The target was FH protein interacting protein FIP2, from Asteroideae.

Target sequence: MLCKLSSLDHEATTTSIIRLATTDQDASGAGQLNLSRVDFSYACLKNVFFSHANLYDADFRMADLTHANLEGANLERADLRGAKLTNANLKGANLRYAYLNNADLKGAKLDGANLHEAYGSTMN

Starting minibinder: MSKELKLGLLVSVFKSKDGKSSVIYIETTKIEKILKRLIEIAKKYNLQMGVNLAEDEEGEKYAQVFIVIPESNTEAKKEVLEFLKNQ

Modelled complex:
Amino acid sequence: MLCKLSSLDHEATTTSIIRLATTDQDASGAGQLNLSRVDFSYACLKNVFFSHANLYDADFRMADLTHANLEGANLERADLRGAKLTNANLKGANLRYAYLNNADLKGAKLDGANLHEAYGSTMN
Amino acid sequence: MSKELKLGLLVSVFKSKDGKSSVIYIETTKIEKILKRLIEIAKKYNLQMGVNLAEDEEGEKYAQVFIVIPESNTEAKKEVLEFLKNQ
């Protein structure tokens, strides 16, 4: 299945991040978007903005996350096997216990990422 | 910008692993119109919603929106998808 380009391989730039919490919690510090345990397998998510999102135990198997912004995201236990993470921003992301077998991390930025107990991680 | 985004709206639907939630992902250049209505719907049904404002390489502004809907709330899912279908 061919993943369509959402923008001509352009890295996403953002001037603001707005997250709306519709729970009782006051969002003065912006509530974390909760996408935990969502099945994104095989999804086309190029340039997606997941900065600081809760992606705990999410399924990204074979997803296209090229140029995605995952800075500070919680990817603990996430399944990234076979995911395309080319040029993704993973700075400060929590990848504890994540599955990274066959993930394409070429050009990915991993400064400060937590890879403790991550499985199959390679830094090619 | 993708061909679909140049038409003003791109919609994807995902599900949680247990099938109990849908996540609707929207990219749109019709920022004010789409966000105003989606925020109204999210407040009506007490839904979690995430919004990011971005620019493409040509400087055109667009929004990336996530809406999380419990599958038990069939009216919320229907209202969001019918609104988006009519855009």

All structures and binding effects described here were predicted by computer, and none was measured.

The first variant carried E60I, on strand 4 of the binder, where the glutamate had no lasting contact with the target. The predicted effect was negative relative to the starting design. The isoleucine found no partner either, and elsewhere binder K17 stopped resting against target R37. Contacts at the swapped position did not explain the drop.

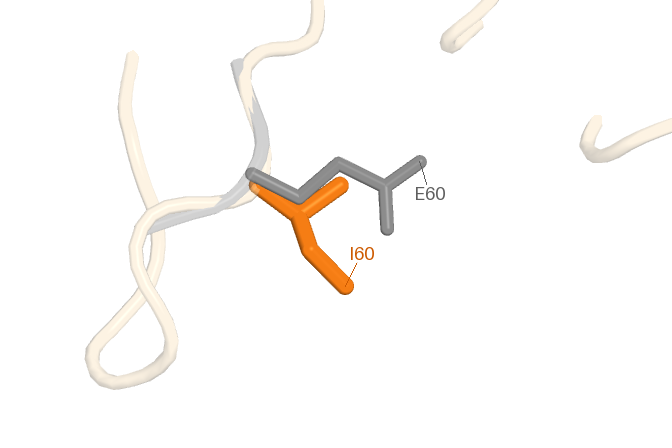
E60I, with the old binder overlaid on the new pose, the old side chain gray and the new one orange; target residues, blue in close-ups, are too distant to appear here. Throughout, dashed lines are the polar contacts of just the one model drawn; the text counts only contacts that most of the models share.

Next came K17H with N52T. Binder K17, in a loop, lay against target R37 and D59, paired its backbone with that of R37, and held target D57 through a salt bridge and a hydrogen bond to its backbone. Binder N52, on strand 3, touched target F49. Together the swaps had a negative predicted effect, and the binder could not be placed reliably. Histidine is shorter than lysine and mostly uncharged, so it may have lost the hold on D57, though N52T could also have contributed.

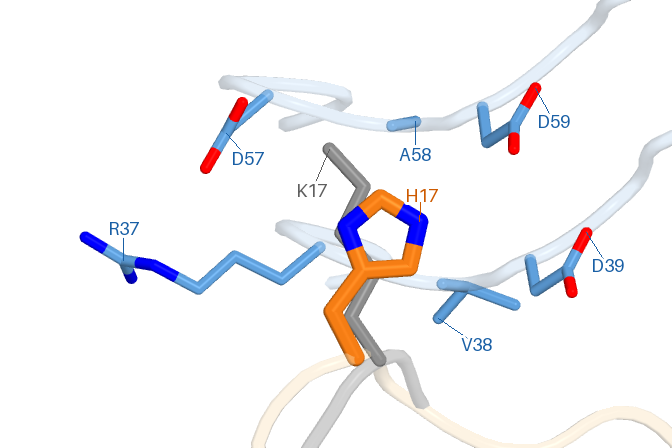
K17H beside target R37, D39, D57 and D59.

K17P replaced the same lysine, the partner of target R37 and D57, while L47F changed a loop leucine that only grazed target T22. The predicted effect was strongly negative, with no dependable binding pose. Proline has neither a charge nor a backbone NH, and it restricts loop shape, all of which could have disrupted this site. Its share could not be separated from that of L47F.

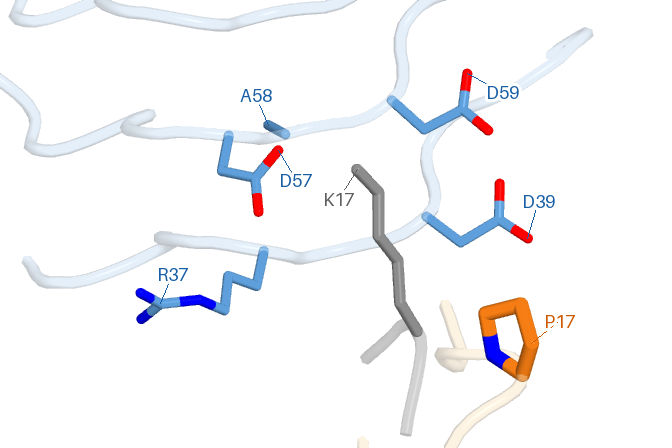
K17P overlaid on the earlier design's pose, near target R37, D57 and D59.

F14Y added a hydroxyl to a strand 1 phenylalanine that nestled against target F40 and A43. This swap alone had a strongly negative predicted effect and left the binder's placement uncertain. The ring probably occupied a snug, nonpolar spot, with little room for an extra oxygen that needed a hydrogen bond partner.

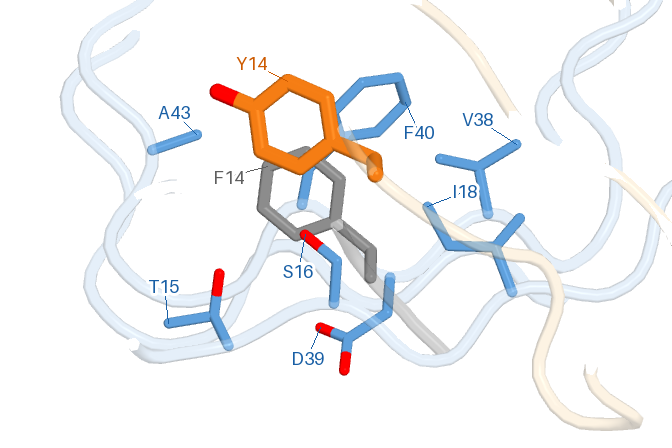
F14Y among target residues including I18, V38, F40 and A43.

V51A and L53T both changed strand 3. The old valine and leucine each leaned on target I18, while their backbones hydrogen bonded to target I18 and T14, respectively. The predicted effect was strongly positive, and this variant became the current lead.

Binder A51 kept the backbone bond to I18 without the side chain packing, and T53 hydrogen bonded to target S16, including its backbone. Binder Q64 moved its hydrogen bond from the backbone of target N47 to that of K46, while binder Y25 and Q48 let go of target V48 and L33. Smaller side chains may have let the strands settle together, with threonine supplying a hydroxyl suited to a target strand rich in serine and threonine. Neither swap was tested alone.

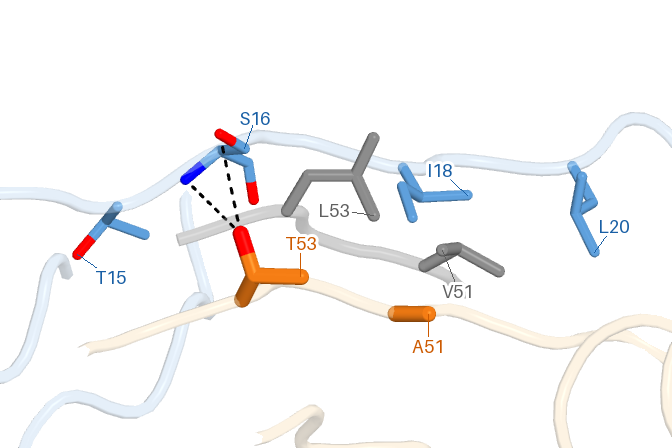
V51A and L53T along target T15, S16, I18 and L20.

On that lead, K17F was combined with E57D. The lysine still engaged target R37 and D57, and the binder's glutamate touched target H10. The pair's predicted effect was strongly negative. Binder F17 kept the backbone bond to target R37 and lay against R37, D39 and D59, but lost the bonds to target D57. The binder's new aspartate held no stable contact, the pose moved, and A51 lost its backbone bond to target I18. An aromatic ring was probably a poor substitute for a positive charge among aspartates, although E57D may have mattered too.

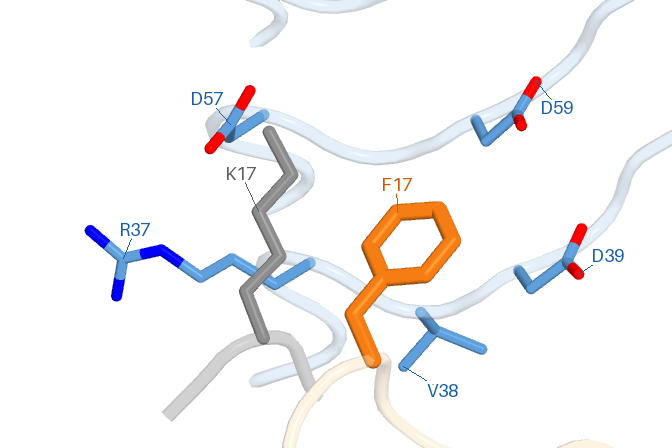
K17F with target R37, V38, D39, D57 and D59.

K15E reversed the charge of a residue whose backbone paired with target D39, and E27A shortened a strand 2 glutamate that touched target L5. The predicted effect came out negative. Binder E15 preserved the backbone pairing, while A27 only brushed target L5. The binder shifted and gained polar contacts with target K46, N47 and F49, but lost packing against L20 and F40 and the backbone bond to I18. The new contacts apparently did not repay those losses.

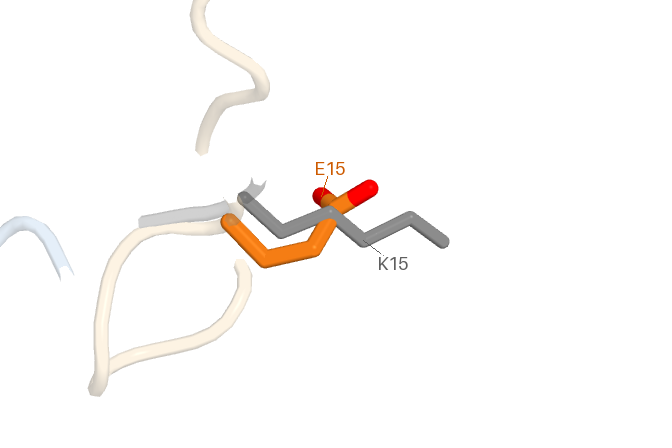
K15E, with no target residue near enough to be shown.

Another variant paired N46K, at a loop asparagine touching target T23, with K85E, at a helix 3 lysine that had no regular target partner. Here the predicted effect was positive, so both swaps joined the current lead. Neither new side chain made a persistent contact in this structure. Elsewhere, binder E55 gained a backbone bond with target T13, and binder Y25 and Q64 settled against target V48. The benefit may have been indirect, and it could not be assigned to either swap.

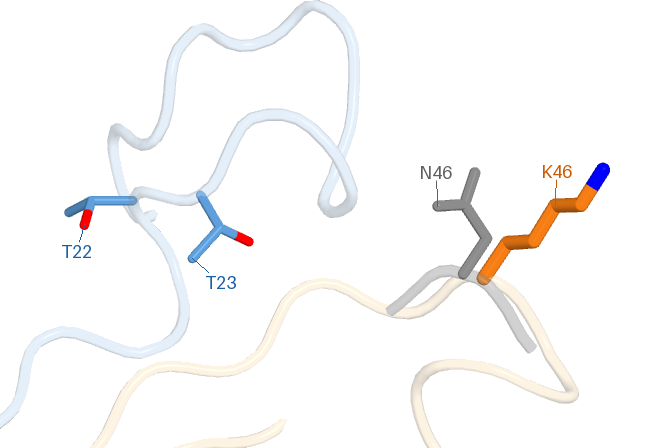
N46K near target T22 and T23.

N52D and F66Q followed. Binder N52 rested on target F49, and F66, on strand 4, sat in a hydrophobic cluster of target L33, F40, L45, V48 and F50. The result was a strongly negative predicted effect, and no trustworthy pose emerged. Putting a polar amide into that oily cluster was a likely cause, and a new charge beside F49 may have added to the cost.

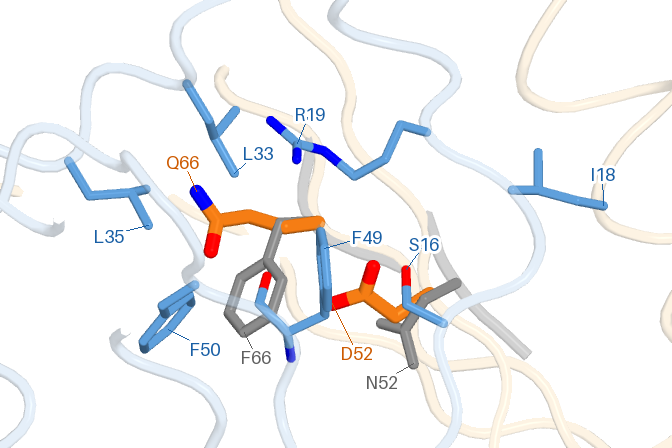
F66Q and N52D overlaid on the earlier design's pose, with target residues including L33, L35, F49 and F50.

G50W replaced a strand 3 glycine that skimmed target L33, and F66Y altered the phenylalanine in the target's hydrophobic cluster. Their predicted effect was strongly negative. With the binder's position unresolved, no new contacts could be read. Burying a tyrosine hydroxyl among nonpolar groups may have been costly, and the much larger tryptophan could have crowded the same region.

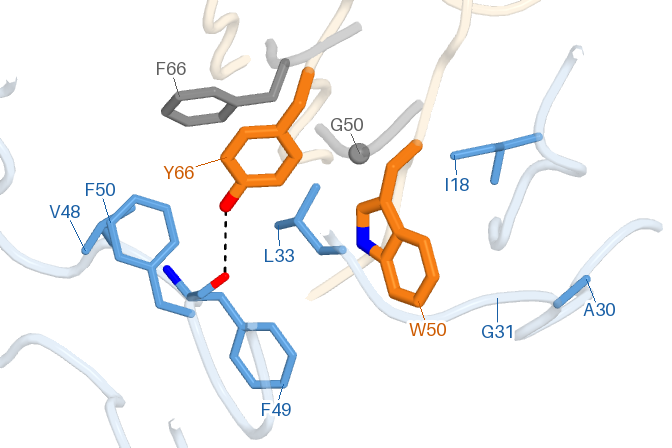
G50W and F66Y near target I18, L33, V48, F49 and F50.

In the variant with N52F and Q64N, the old asparagine touched target F49, while the old glutamine lay along target N47 and V48 and hydrogen bonded to the backbone of target K46. The predicted effect was negative. Binder F52 spread across target T15, V48 and F49, but N64 scarcely reached N47. The backbone bond from binder E55 to target T13 also disappeared, as did the contact of F66 with target L45. Extra aromatic packing seemingly could not offset the shorter amide and these wider losses.

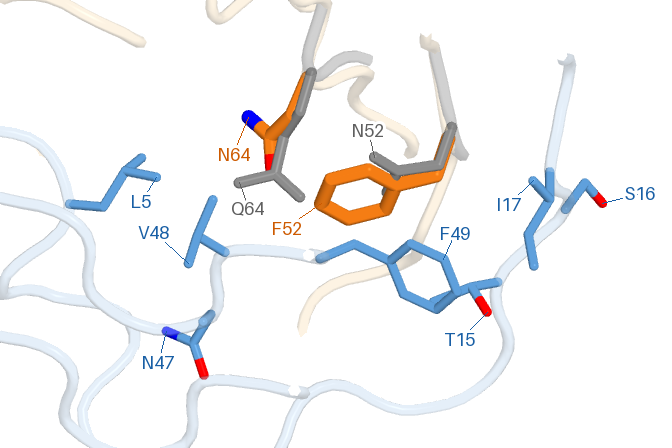
N52F and Q64N with target T15, N47, V48 and F49.

Y25L removed a strand 2 ring that covered target L45 and V48, and K43M changed a helix 2 lysine with no consistent target contact. This combination was negative in its predicted effect. Binder L25 only grazed target L45, M43 made glancing contact with target T23, and F66 came away from target F40. Leucine, though hydrophobic, probably lacked the reach and broad face of tyrosine.

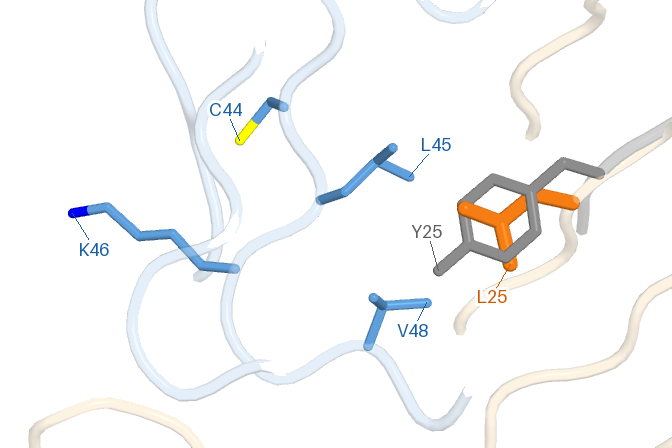
Y25L beside target C44, L45, K46 and V48.

F14M exchanged the ring against target F40 and A43 for a flexible side chain. On its own, it had a strongly negative predicted effect. Methionine still touched F40 but no longer met A43, and new contacts elsewhere, with target L8, I17 and D59, did not compensate. Taken with F14Y, this suggested that the site depended on phenylalanine's shape as well as its nonpolar character.

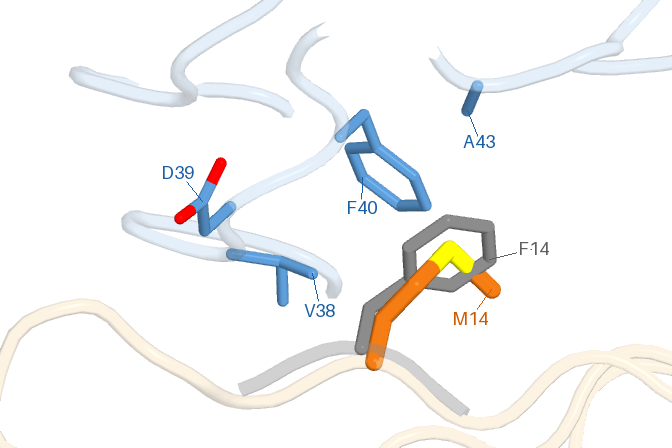
F14M with target V38, D39, F40 and A43.

G50W then appeared alongside K15H. The glycine had lain just within reach of target L33, and the lysine had paired its backbone with target D39. A negative predicted effect followed. Binder H15 kept that pairing and W50 pressed against L33, but the pose moved and F66 lost target L45. Making room for tryptophan may have displaced the binder, although the other variant with a swap at position 15 had also shifted.

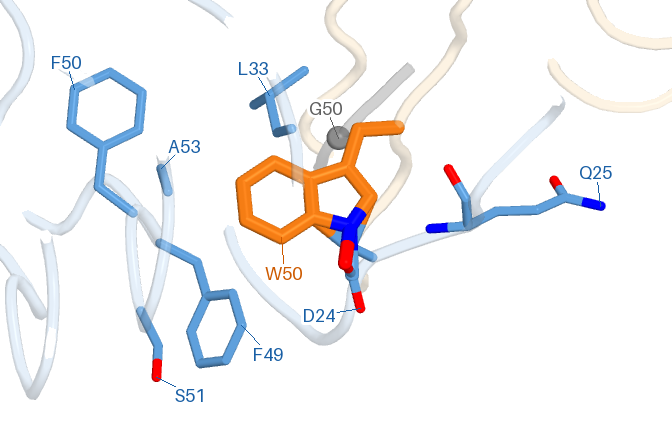
G50W among target residues including D24, L33, F49 and F50.

F14H again changed the ring facing target F40 and A43, this time with D56Y at a strand 3 aspartate that brushed target L8. The predicted effect was negative. Binder H14 touched F40 and hydrogen bonded to the backbone of target D39, but lost A43, while Y56 lay against target L8 and H10. The binder shifted, bringing its L10 onto target L5 and taking F66 off target L33. Histidine's smaller, polar ring probably filled the site less well, though the second swap blurred the comparison.

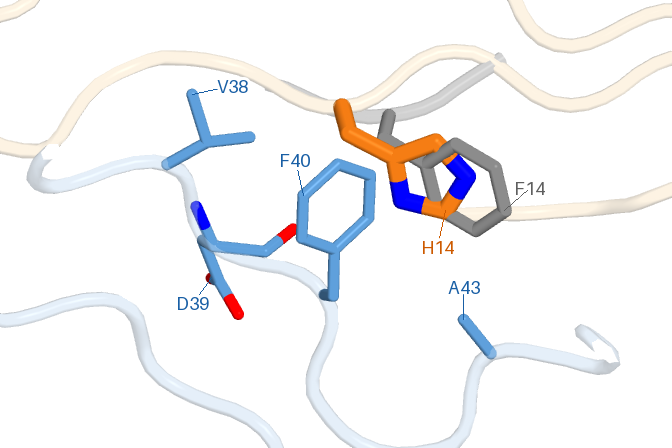
F14H beside target V38, D39, F40 and A43.

A54N changed a strand 3 alanine that made only faint contact with target T13 and T15. Its predicted effect was positive, and it was carried into the current lead. The asparagine rested against target A12 and hydrogen bonded to T14, while binder K43 gained a contact with target L20. A small polar side chain likely suited this threonine-rich stretch because it could form a bond that alanine's methyl group could not.

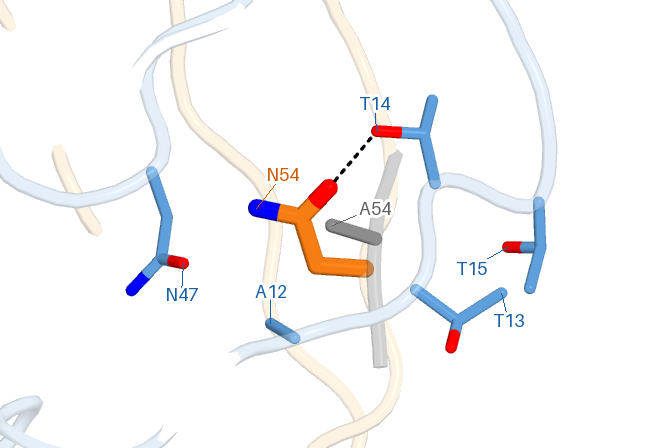
A54N with target A12, T13, T14, T15 and N47.

L10I was paired with A51G. The strand 1 leucine had no enduring target contact, and the alanine shared a backbone bond with target I18. For this pair the predicted effect was negative. Binder I10 reached target L5 and G51 kept the backbone bond, but binder I39 lost its contact with target I18. Glycine may have made the strand too flexible, so the earlier gain with V51A did not mean that smaller was always better.

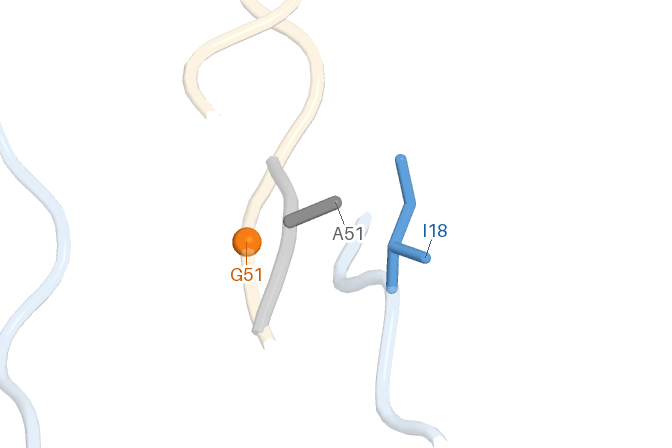
A51G next to target I18.

L5V shortened a leucine in the binder's first helix that had no sustained contact with the target. The predicted effect was roughly neutral, and the swap was not kept. Valine likewise found no partner, which fit the outcome. Binder E27 picked up a contact with the target's own L5, and Y62 a hydrogen bond to target N47, without evident benefit.

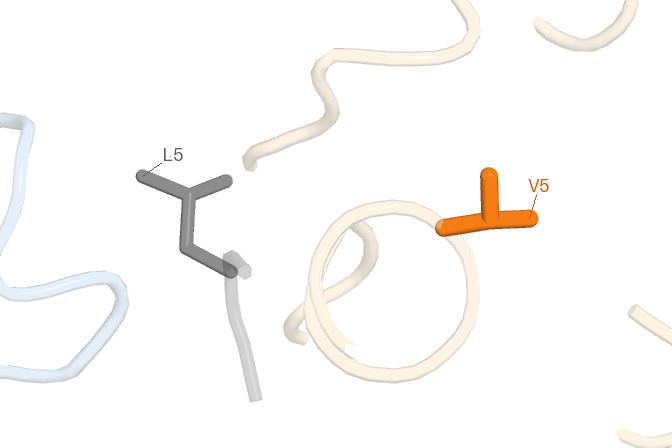
L5V, with the old binder overlaid on the new pose and no target residue close enough to show.

Q48V came with N54H. The loop glutamine touched target T22 and hydrogen bonded to the backbone of target N34, while the asparagine engaged target A12 and T14. The predicted effect proved negative. Binder V48 made only light contacts around target L20 to T22 and L33, and H54 kept a bond to T14 but lost A12. Binder F66 gained target L35, while Y25 and Q64 both left target V48. Valine's side chain cannot hydrogen bond, which was one plausible cost, though the swaps were not separated.

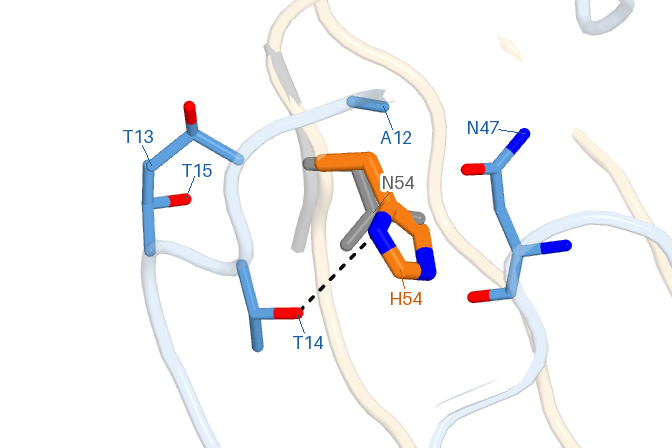
N54H near target A12, T13, T14, T15 and N47.

The best design overall was the lead carrying V51A, L53T, N46K, K85E and A54N. Their combined predicted effect was strongly positive relative to the start, and the interface was modelled with confidence.

Final sequence: MSKELKLGLLVSVFKSKDGKSSVIYIETTKIEKILKRLIEIAKKYKLQMGANTNEDEEGEKYAQVFIVIPESNTEAKKEVLEFLENQ

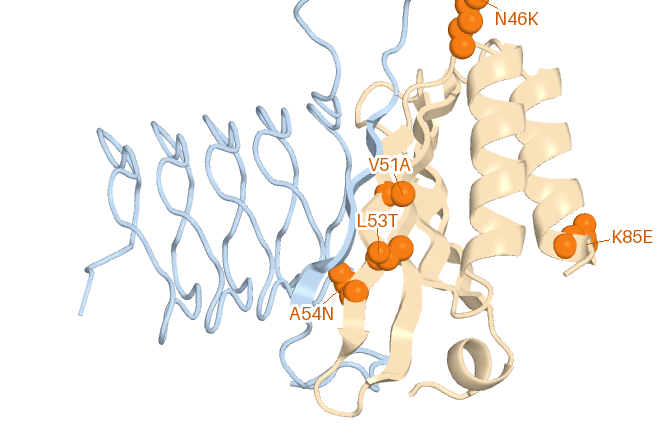
The final complex, with the target pale blue, the binder pale orange and the side chains changed from the start as orange spheres.

The predictions favored a binder that laid strand 3 along target T13 to L20, held by backbone bonds from M49, A51, T53 and E55. That strand did best with alanine at 51 and small hydrogen bonding side chains, threonine and asparagine, at 53 and 54. They also favored aromatic residues on the target's hydrophobic surface: binder F14 against target F40 and A43, binder F66 among target L33, F40, L45, V48 and F50, and binder Y25 over target L45 and V48.

Around those anchors, the preferred side chains were long and polar. Binder K17 supplied a positive charge for target D57, and binder Q48 and Q64 reached the backbones of target N34 and K46. In the final model, the binder's K46 also formed a salt bridge with target D24.

The clearest thing to avoid was replacing F14, even with tyrosine or methionine. With the caveat that the swaps came in pairs, the predictions also disfavored polar groups at binder position 66, loss of the lysine at 15 or 17, tryptophan at 50, glycine at 51, and shorter side chains at 25, 48 and 64. Adding contacts did not help when the phenylalanine anchors were loosened along the way.